Q: The target is the tRNA methyltransferase TrmO from a TACK group archaeon, and the binder is a nanobody.

Target sequence: MSGVYEIRIKPIGVVRRKEVATYSLDILRMKEAYIEIFKDYRDAMYRIEDNKLLWILWYSHLAEHPKNFIIYPRGDKRRGKKGIFSTRSPSRPNNIMLSLVKLIKRIDNILIVKGIDAYDGSPVIDIKPYSNDLDNPEKVMNL

Starting nanobody: DVQLVESGGGLVQPGGSLRLSCAASESISNFLIMAWYRQGPGEQRELVAVITLYGTTGYADSVKGRFTISRDNAKNMVYLLMSNLRPEDTAVYYCNRYDGDPWGQGTQVTVSS

Co-folded model of the target and the binder:
């Protein structure tokens, strides 16, 4: 062990969908999925449906550990190499992925969403609302 | 097209119970979420209960604790057990897959003394 501080994170929910892993990510983003939030976190969902857009942080549990941190994006040698942090590859040091999703409907502990490209069974580790004050690219570029 | 036939509605007194049934023309295992909706007079159709392929259920706050959704994949049936019925539960009840077309004719539930 390198003596590096470790952080323990546990899932708060899970992504469910019918689409199999062979579908392209663009197709997955266009299809509905649901997120089941575990019962212990029900109070954290209070008024979540007031939000049209949510950031979903999820774990890419099916991705292999990266062998190298400099890669060809999407496996395409024509694009040149990039460091993993300049990509959105699911194969990355801590497997943390980020999707901006449209919230279609909430019922009980189930969120029906569009825009998530996670495979079925992907653990959800956190949810945040989209904030125009914090997340708007034009505002950020003008800092 | 999936054809859906709702049944089991009727006239019932407040506090009573009914069990609604939904027969589907194709396997309900093809759908990630099956749902019951209802539409009262002059109202928009509202989602009442859902059951996922994996058996997770969810309910609108207005019916939670009183209604129970279930499914029988072998018989291609979805059920809604309604207990402690109230006048505000009066509506035409529909089953469908979530975000589905077409709709069945529904089954009328009337709660009145």
């Amino acid at each position: 062990m390198s003596g590096v501080y470790e952080i323990r994170i546990k899932p708060i929910g899970v992504v469910r969908r019918k689409e199999v892993a062979t579908y392209s990510l663009d197709i997955l983003r266009m299809k509905e999925a649901y997120i089941e939030i575990f019962k212990d976190y029900r109070d954290a969902m209070y008024r979540i449906e007031d939000n049209k857009l949510l950031w979903i942080l999820w774990y890419s549990h099916l991705a292999e550990h990266p062998k190298n941190f400099i890669i060809y994006p999407r496996g395409d040698k024509r694009r040149g190499k990039k460091g993993i942090f300049s990509t959105r590859s699911p194969s990355r040091p801590n497997n943390i992925m980020l999707s901006l999703v449209k919230l279609i409907k909430r019922i009980d502990n189930i969120l029906i969403v569009k825009g998530i490209d996670a495979y079925d069974g992907s653990p959800v580790i956190d949810i945040k609302p989209y904030s125009n004050d914090l997340d708007n690219p034009e505002k950020v570029m003008n800092l | 097209d999936v054809q859906l036939v709702e049944s089991g509605g009727g006239l019932v007194q407040p506090g009573g119970s009914l069990r609604l049934s939904c027969a589907a023309s194709e396997s309900i295992s093809n759908f990630l979420i099956m749902a019951w909706y209802r539409q009262g007079p002059g109202e928009q159709r509202e989602l009442v209960a859902v059951i996922t392929l994996y058996g997770t259920t969810g309910y609108a706050d207005s019916v939670k604790g009183r209604f129970t959704i279930s499914r029988d994949n072998a018989k291609n049936m979805v059920y809604l057990l309604m207990s402690n019925l109230r006048p505000e539960d009066t509506a035409v009840y529909y089953c469908n897959r979530y975000d589905g077309d077409p709709w069945g004719q529904g089954t009328q539930v009337t709660v009145s003394s």

How does this design sit on the target?

A: It lies across several strands and their adjoining loops. All structures and outcomes here are computed predictions, untested by experiment. Numbering is sequential along each chain, with no antibody scheme.

In CDR1, S29 and N30 make backbone hydrogen bonds to target K18, while L32 and I33 lie against target Y34. In CDR2, T52 hydrogen-bonds to that tyrosine, Y54 rests on target R16, and T56 hydrogen-bonds to target E36. Binder L47 and V50 cover target I107, and framework K64 forms a salt bridge with target D108. In CDR3, Y98 meets target I112 and D99 sits near target E32.

Q: Trial 1 makes the swap S29A in the binder's CDR1. What happens?

A: It is predicted to be helpful, and the variant becomes the parent sequence, the base for further swaps. The backbone hydrogen bond from S29 to target K18 goes, and alanine has no lasting target contact, but binder Y54 now reaches target R17. The benefit may therefore be indirect, arising from how the loops settle.

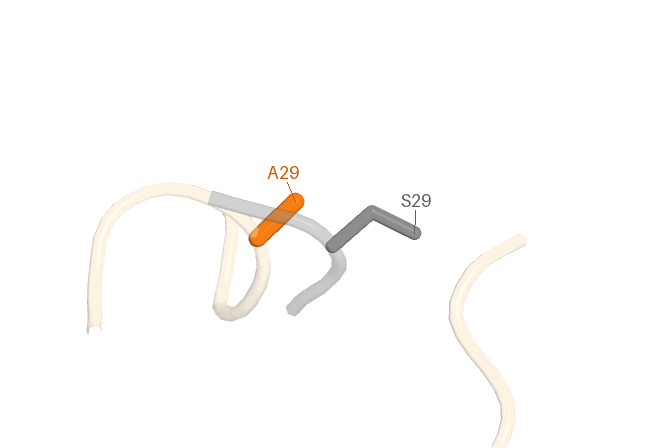
S29A, with the old side chain gray and the new one orange; target residues, blue in close-ups, are too distant to be drawn here. Dashes in these pictures mark polar contacts in a single prediction; the text goes by what most predictions agree on, which may be fewer bonds.

Q: What does D99H in CDR3 do in trial 2?

A: It is predicted to destabilize the complex greatly, so D99 stays. Aspartate sits near the similarly charged target E32, yet with histidine the model finds no reliable placement for the nanobody. Removing an apparent repulsion need not help, and the contacts do not explain this loss.

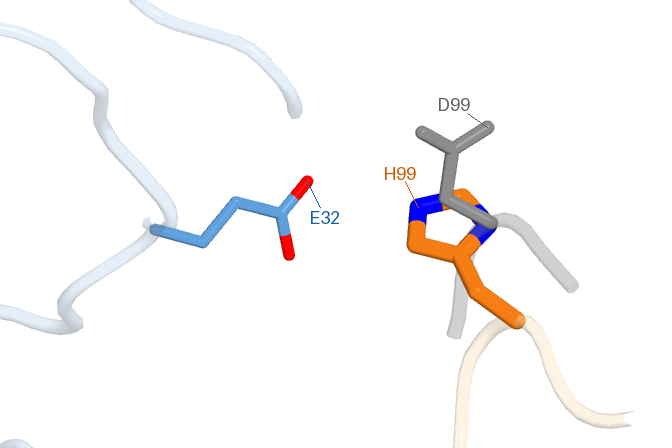
D99H beside target E32.

Q: Trial 3 removes a hydroxyl from CDR3 with Y98F. How does it fare?

A: The design is more likely to bind, by the model, and F98 joins A29 in the parent sequence. Either ring lies against target I104, K105 and I112, a largely nonpolar patch that plausibly suits phenylalanine better. Elsewhere, binder Y54 exchanges its packing against target R17 for contact with target Y34 and a hydrogen bond to target D120.

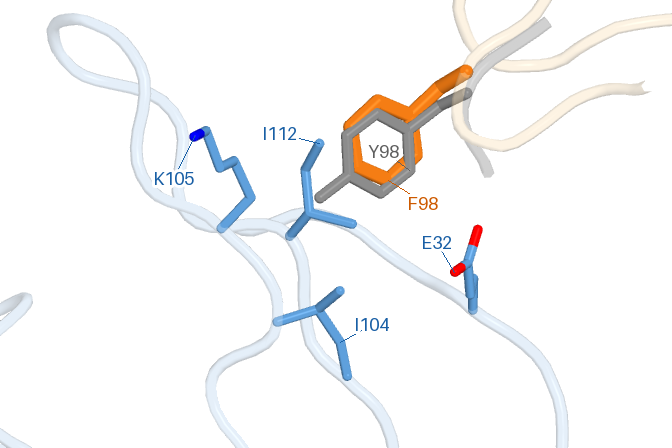
Y98F with target E32, I104, K105 and I112.

Q: And I33M in CDR1, in trial 4?

A: That is predicted to be very harmful, and I33 is kept. Methionine still touches target Y34 and I112, but binder Y54 loses its contact with target Y34 and its hydrogen bond to the backbone of target R17. The stiffer, branched isoleucine may hold the surrounding interface in place better.

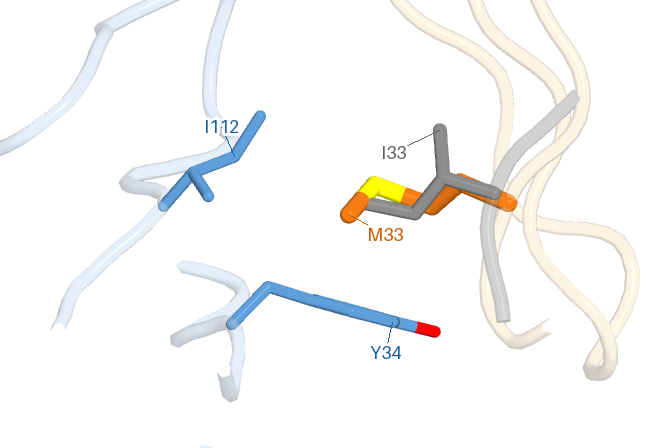
I33M against target Y34 and I112.

Q: Trial 5 puts a positive charge in CDR2 with Y54R. What follows?

A: By the model, binding is less likely, so the parent sequence stands. Arginine makes a salt bridge with target D120 and still touches target R16, but gives up tyrosine's contacts with target Y34 and the R17 backbone. Those losses, along with repulsion from R16, probably outweigh the new charge pair.

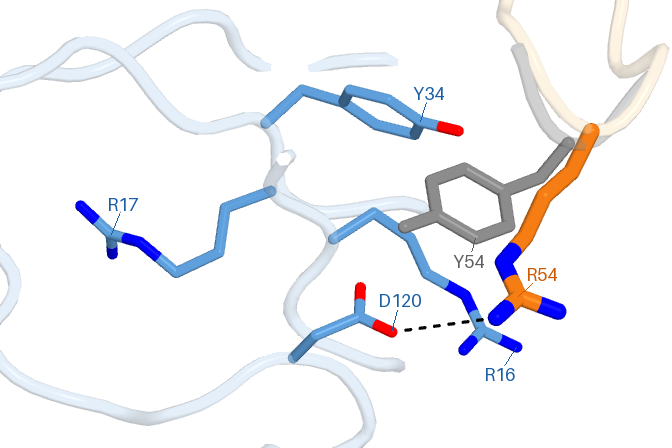
Y54R among target R16, R17, Y34 and D120.

Q: What about shortening a CDR1 side chain with L32A in trial 6?

A: A large destabilization is predicted, and the swap is dropped. Leucine nestles against target R17, A33 and Y34, whereas the alanine variant cannot be positioned with confidence. A methyl group is presumably too small to fill that space.

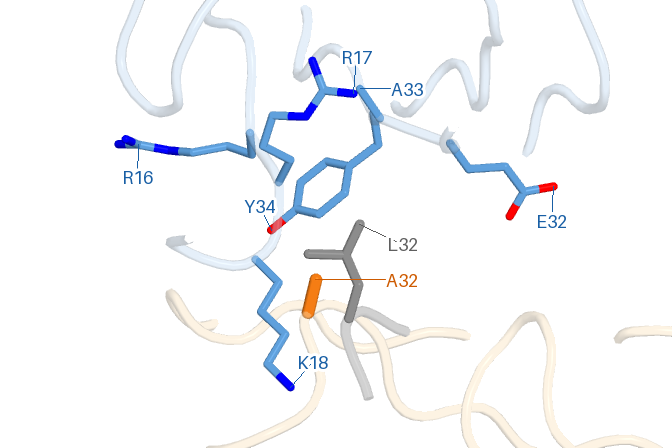
L32A with nearby target residues, including R17, A33 and Y34.

Q: Trial 7 is G58N, in CDR2. What is the result?

A: The nanobody is far less likely to bind, by the model, so glycine remains. G58 only grazes target I107, D108 and I110, and with asparagine no dependable arrangement emerges. There may be little room for a side chain, or the backbone may need glycine's flexibility.

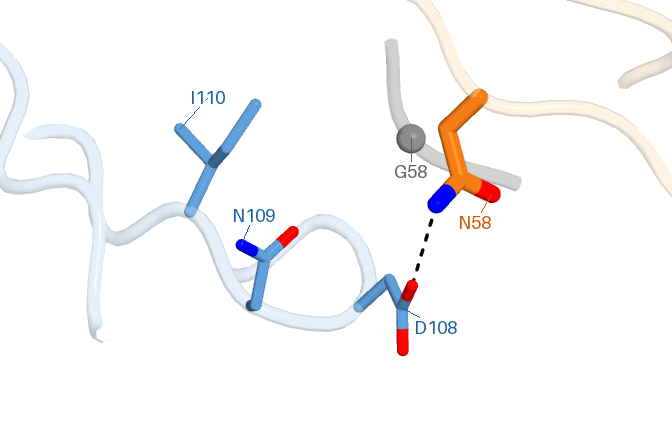
G58N near target D108, N109 and I110.

Q: How does the neighbouring swap, Y59D, do in trial 8's place along the same loop?

A: That swap belongs to trial 9. Trial 8 is T52Y, which is predicted to be very harmful and is not kept. Threonine both touches and hydrogen-bonds to target Y34, while tyrosine leaves the binding geometry uncertain. Its ring is probably too bulky for this snug spot.

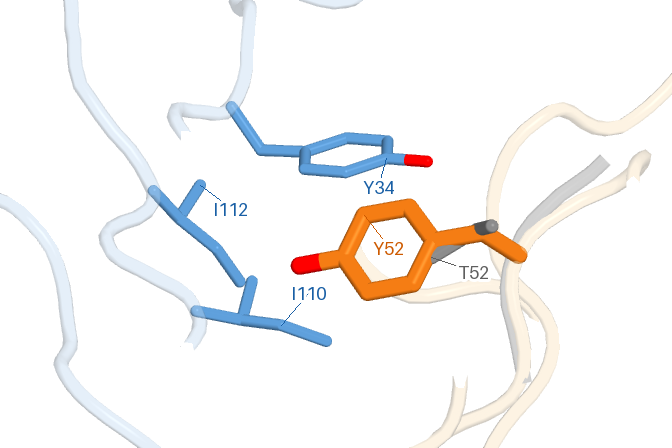
T52Y laid onto the parent sequence's pose, with target Y34, I110 and I112.

Q: Then what of Y59D in trial 9?

A: It is predicted to destabilize the complex severely, so Y59 stays. The backbone hydrogen bond to target D108 survives, but the new carboxylate sits close to that acidic residue. Repulsion is the likely cost, so a side chain can matter even where the backbone makes the contact.

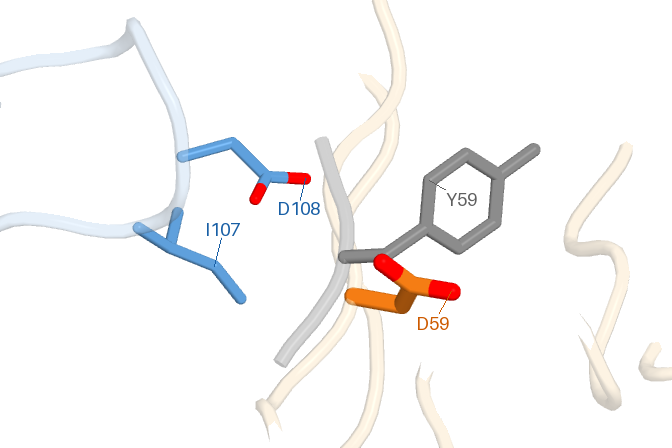
Y59D beside target I107 and D108.

Q: Trial 10 returns to CDR1 with L32K. What does lysine do?

A: It makes binding much less likely, by the model, and leucine is retained. In place of leucine's fit against target R17, A33 and Y34, there is no well-defined complex. A positive charge is plausibly unwelcome so near target R17 and K18.

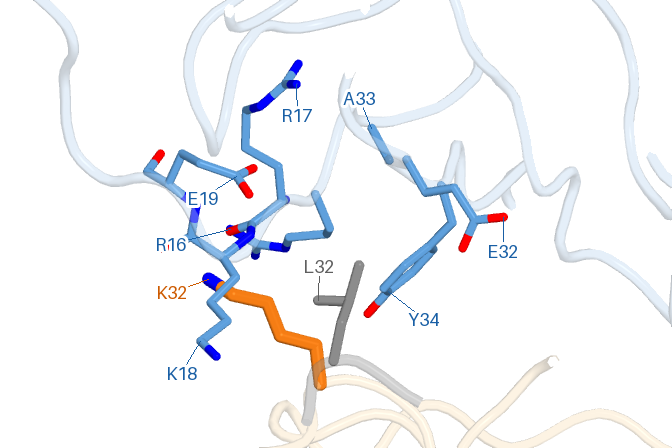
L32K laid onto the parent sequence's pose, with target residues including R17, K18, E32 and Y34.

Q: And lysine in CDR2, with Y54K in trial 11?

A: This is predicted to be harmful and is set aside. Lysine keeps the contact with target R16 but loses those with target Y34, D120 and the R17 backbone. Binder L32 picks up target K18, which apparently does not make up for the missing ring.

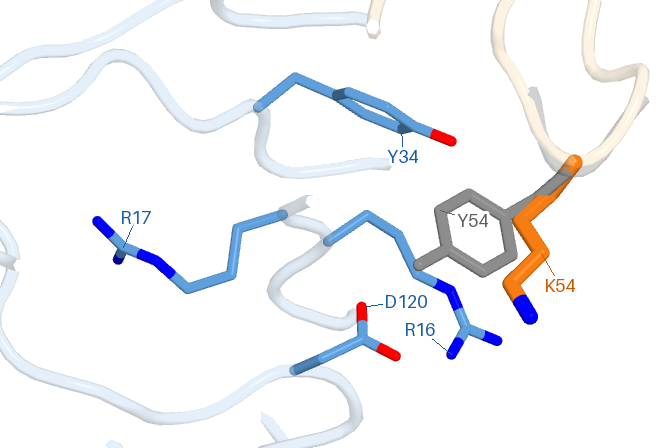
Y54K among target R16, R17, Y34 and D120.

Q: Trial 12, T52V, exchanges a hydroxyl for a methyl. Does that matter?

A: The swap is predicted to destabilize the complex, so threonine stays. Valine still touches target Y34 but cannot hydrogen-bond to it, and binder Y54 loses its hold on target Y34 and the R17 backbone. Since valine and threonine are nearly the same size, the hydroxyl itself seems to count.

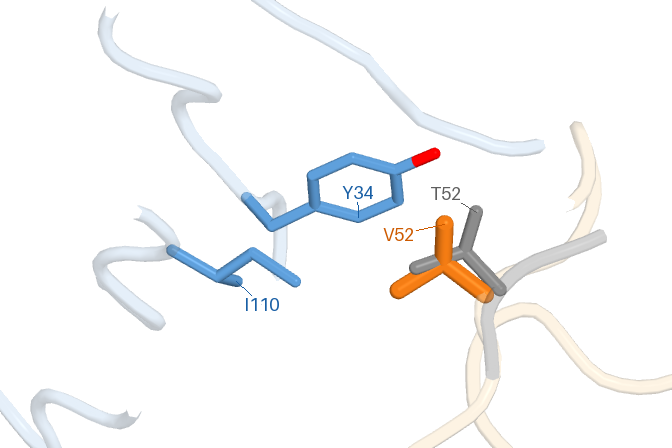
T52V with target Y34 and I110.

Q: What comes of T56Y, also in CDR2, in trial 13?

A: By the model, this variant is far less likely to bind, and the parent sequence is unchanged. Threonine hydrogen-bonds to target E36 and lies against both it and target I110. With tyrosine the model cannot settle on a docking arrangement, perhaps because the ring crowds those strands.

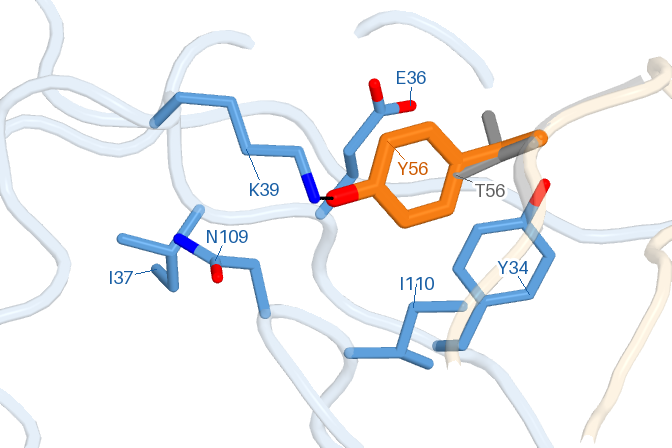
T56Y with target residues including Y34, E36 and I110.

Q: Trial 14 is L32M. How does methionine compare with leucine?

A: It is predicted to be very harmful, so L32 remains. Methionine touches target R17 and Y34 and reaches K18, but loses A33. Binder Y54 also parts from target Y34, and binder Y59 loses its backbone bond to target D108. Together with the alanine and lysine results, this suggests that leucine's shape matters as well as its hydrophobicity.

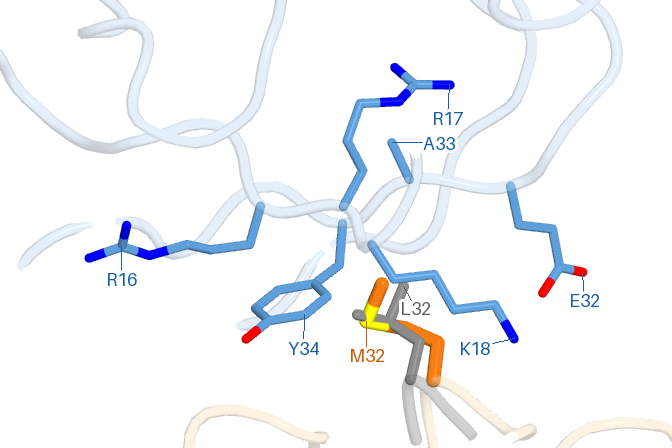
L32M with target residues including R17, K18, A33 and Y34.

Q: In trial 15, Y54S keeps a hydroxyl without the ring. What is the outcome?

A: Binding becomes less likely, by the model, and serine is not carried forward. It finds a hydrogen bond to target E36 but loses tyrosine's contacts with target R16, R17, Y34 and D120. The new bond seems a poor substitute for that broad coverage.

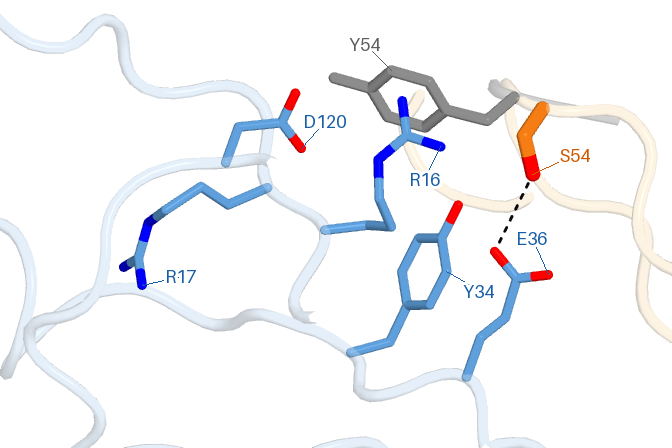
Y54S among target R16, R17, Y34, E36 and D120.

Q: In trial 16, Y54F keeps the ring without the hydroxyl. What is the outcome there?

A: It is predicted to stabilize the complex, and F54 enters the parent sequence. The hydrogen bonds to target D120 and the R17 backbone go, but the ring lies against target R16, R17 and Y34, and binder L32 gains contact with target E32. Aromatic packing appears to be what counts here. The hydroxyl's bonds may not repay the cost of taking it out of water.

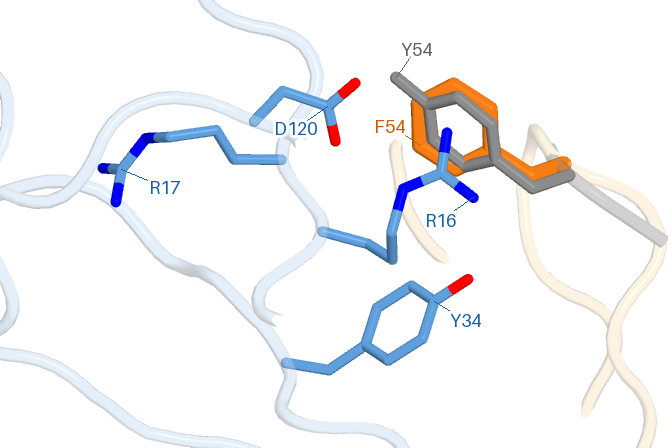
Y54F among target R16, R17, Y34 and D120.

Q: Trial 17 enlarges the CDR3 ring with F98W. How does that go?

A: The complex is predicted to be much less stable, so F98 is kept. Tryptophan meets target I104, K105 and I112 just as phenylalanine does, so the contacts alone give no explanation. The larger ring may fit the patch less comfortably.

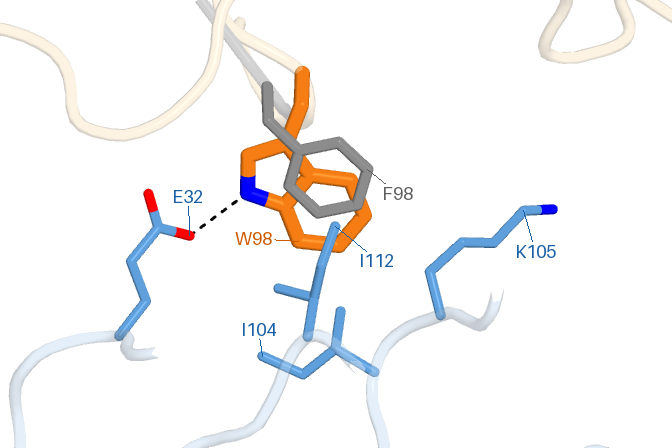
F98W with target E32, I104, K105 and I112.

Q: What does F54N do in trial 18?

A: It is predicted to be very harmful, and F54 stays. Asparagine hydrogen-bonds to target Y34 but forfeits the ring's packing against target R16, R17 and Y34. Target E32 also loses contact with binder L32 and now lies near the acidic binder D99. Again, a small polar group seems unable to replace the ring.

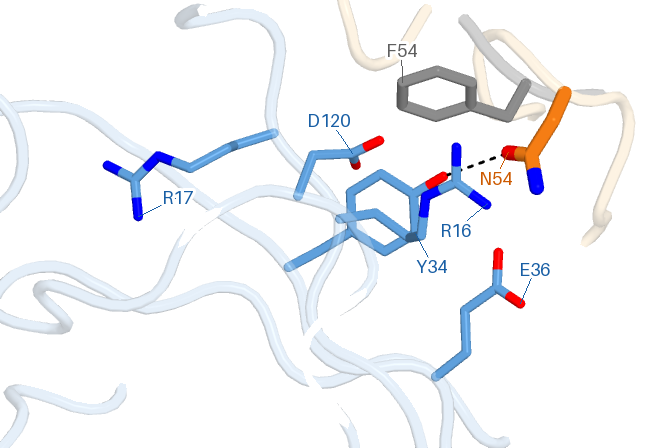
F54N among target R16, R17, Y34, E36 and D120.

Q: Which design comes out best overall?

A: The one carrying S29A, Y54F and Y98F. By the model, it is far more likely to bind than the starting nanobody, and its interface is predicted with confidence.

Final sequence: DVQLVESGGGLVQPGGSLRLSCAASESIANFLIMAWYRQGPGEQRELVAVITLFGTTGYADSVKGRFTISRDNAKNMVYLLMSNLRPEDTAVYYCNRFDGDPWGQGTQVTVSS

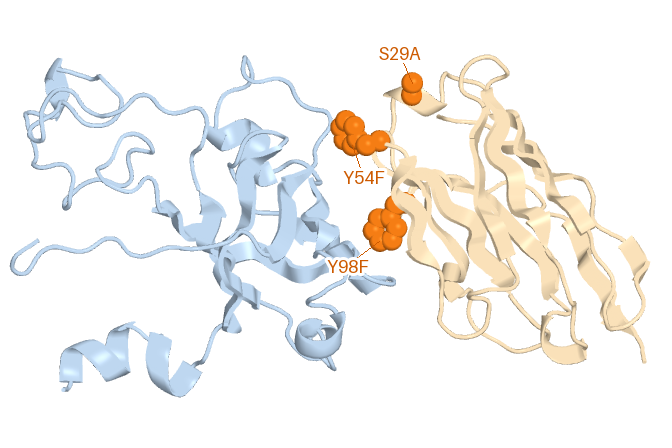
The whole final complex, with the target pale blue, the binder pale orange and the side chains that differ from the start as orange spheres.

Q: So what does this target want from a binder?

A: The predictions favor a close fit around target Y34 and the nearby isoleucines. On the binder, that means branched hydrophobic side chains at L32 and I33, and small hydrogen-bonding ones at T52 and T56. Phenylalanine is the best of those tried both at 54, against target R16, R17 and Y34, and at 98, against target I104, K105 and I112. Alanine is preferred to serine at binder position 29.

Binder L47 and V50 cover target I107, and binder D61 and K64 form salt bridges with target R42 and D108 respectively, though no swap tests these positions.

The predictions also favor keeping binder G58 and D99. They argue against larger side chains at binder positions 52, 56 and 98, methionine at 32 or 33, positive charge at 32 or 54, and negative charge at 59. At 54, they consistently prefer a well-seated aromatic ring to a new hydrogen bond or salt bridge.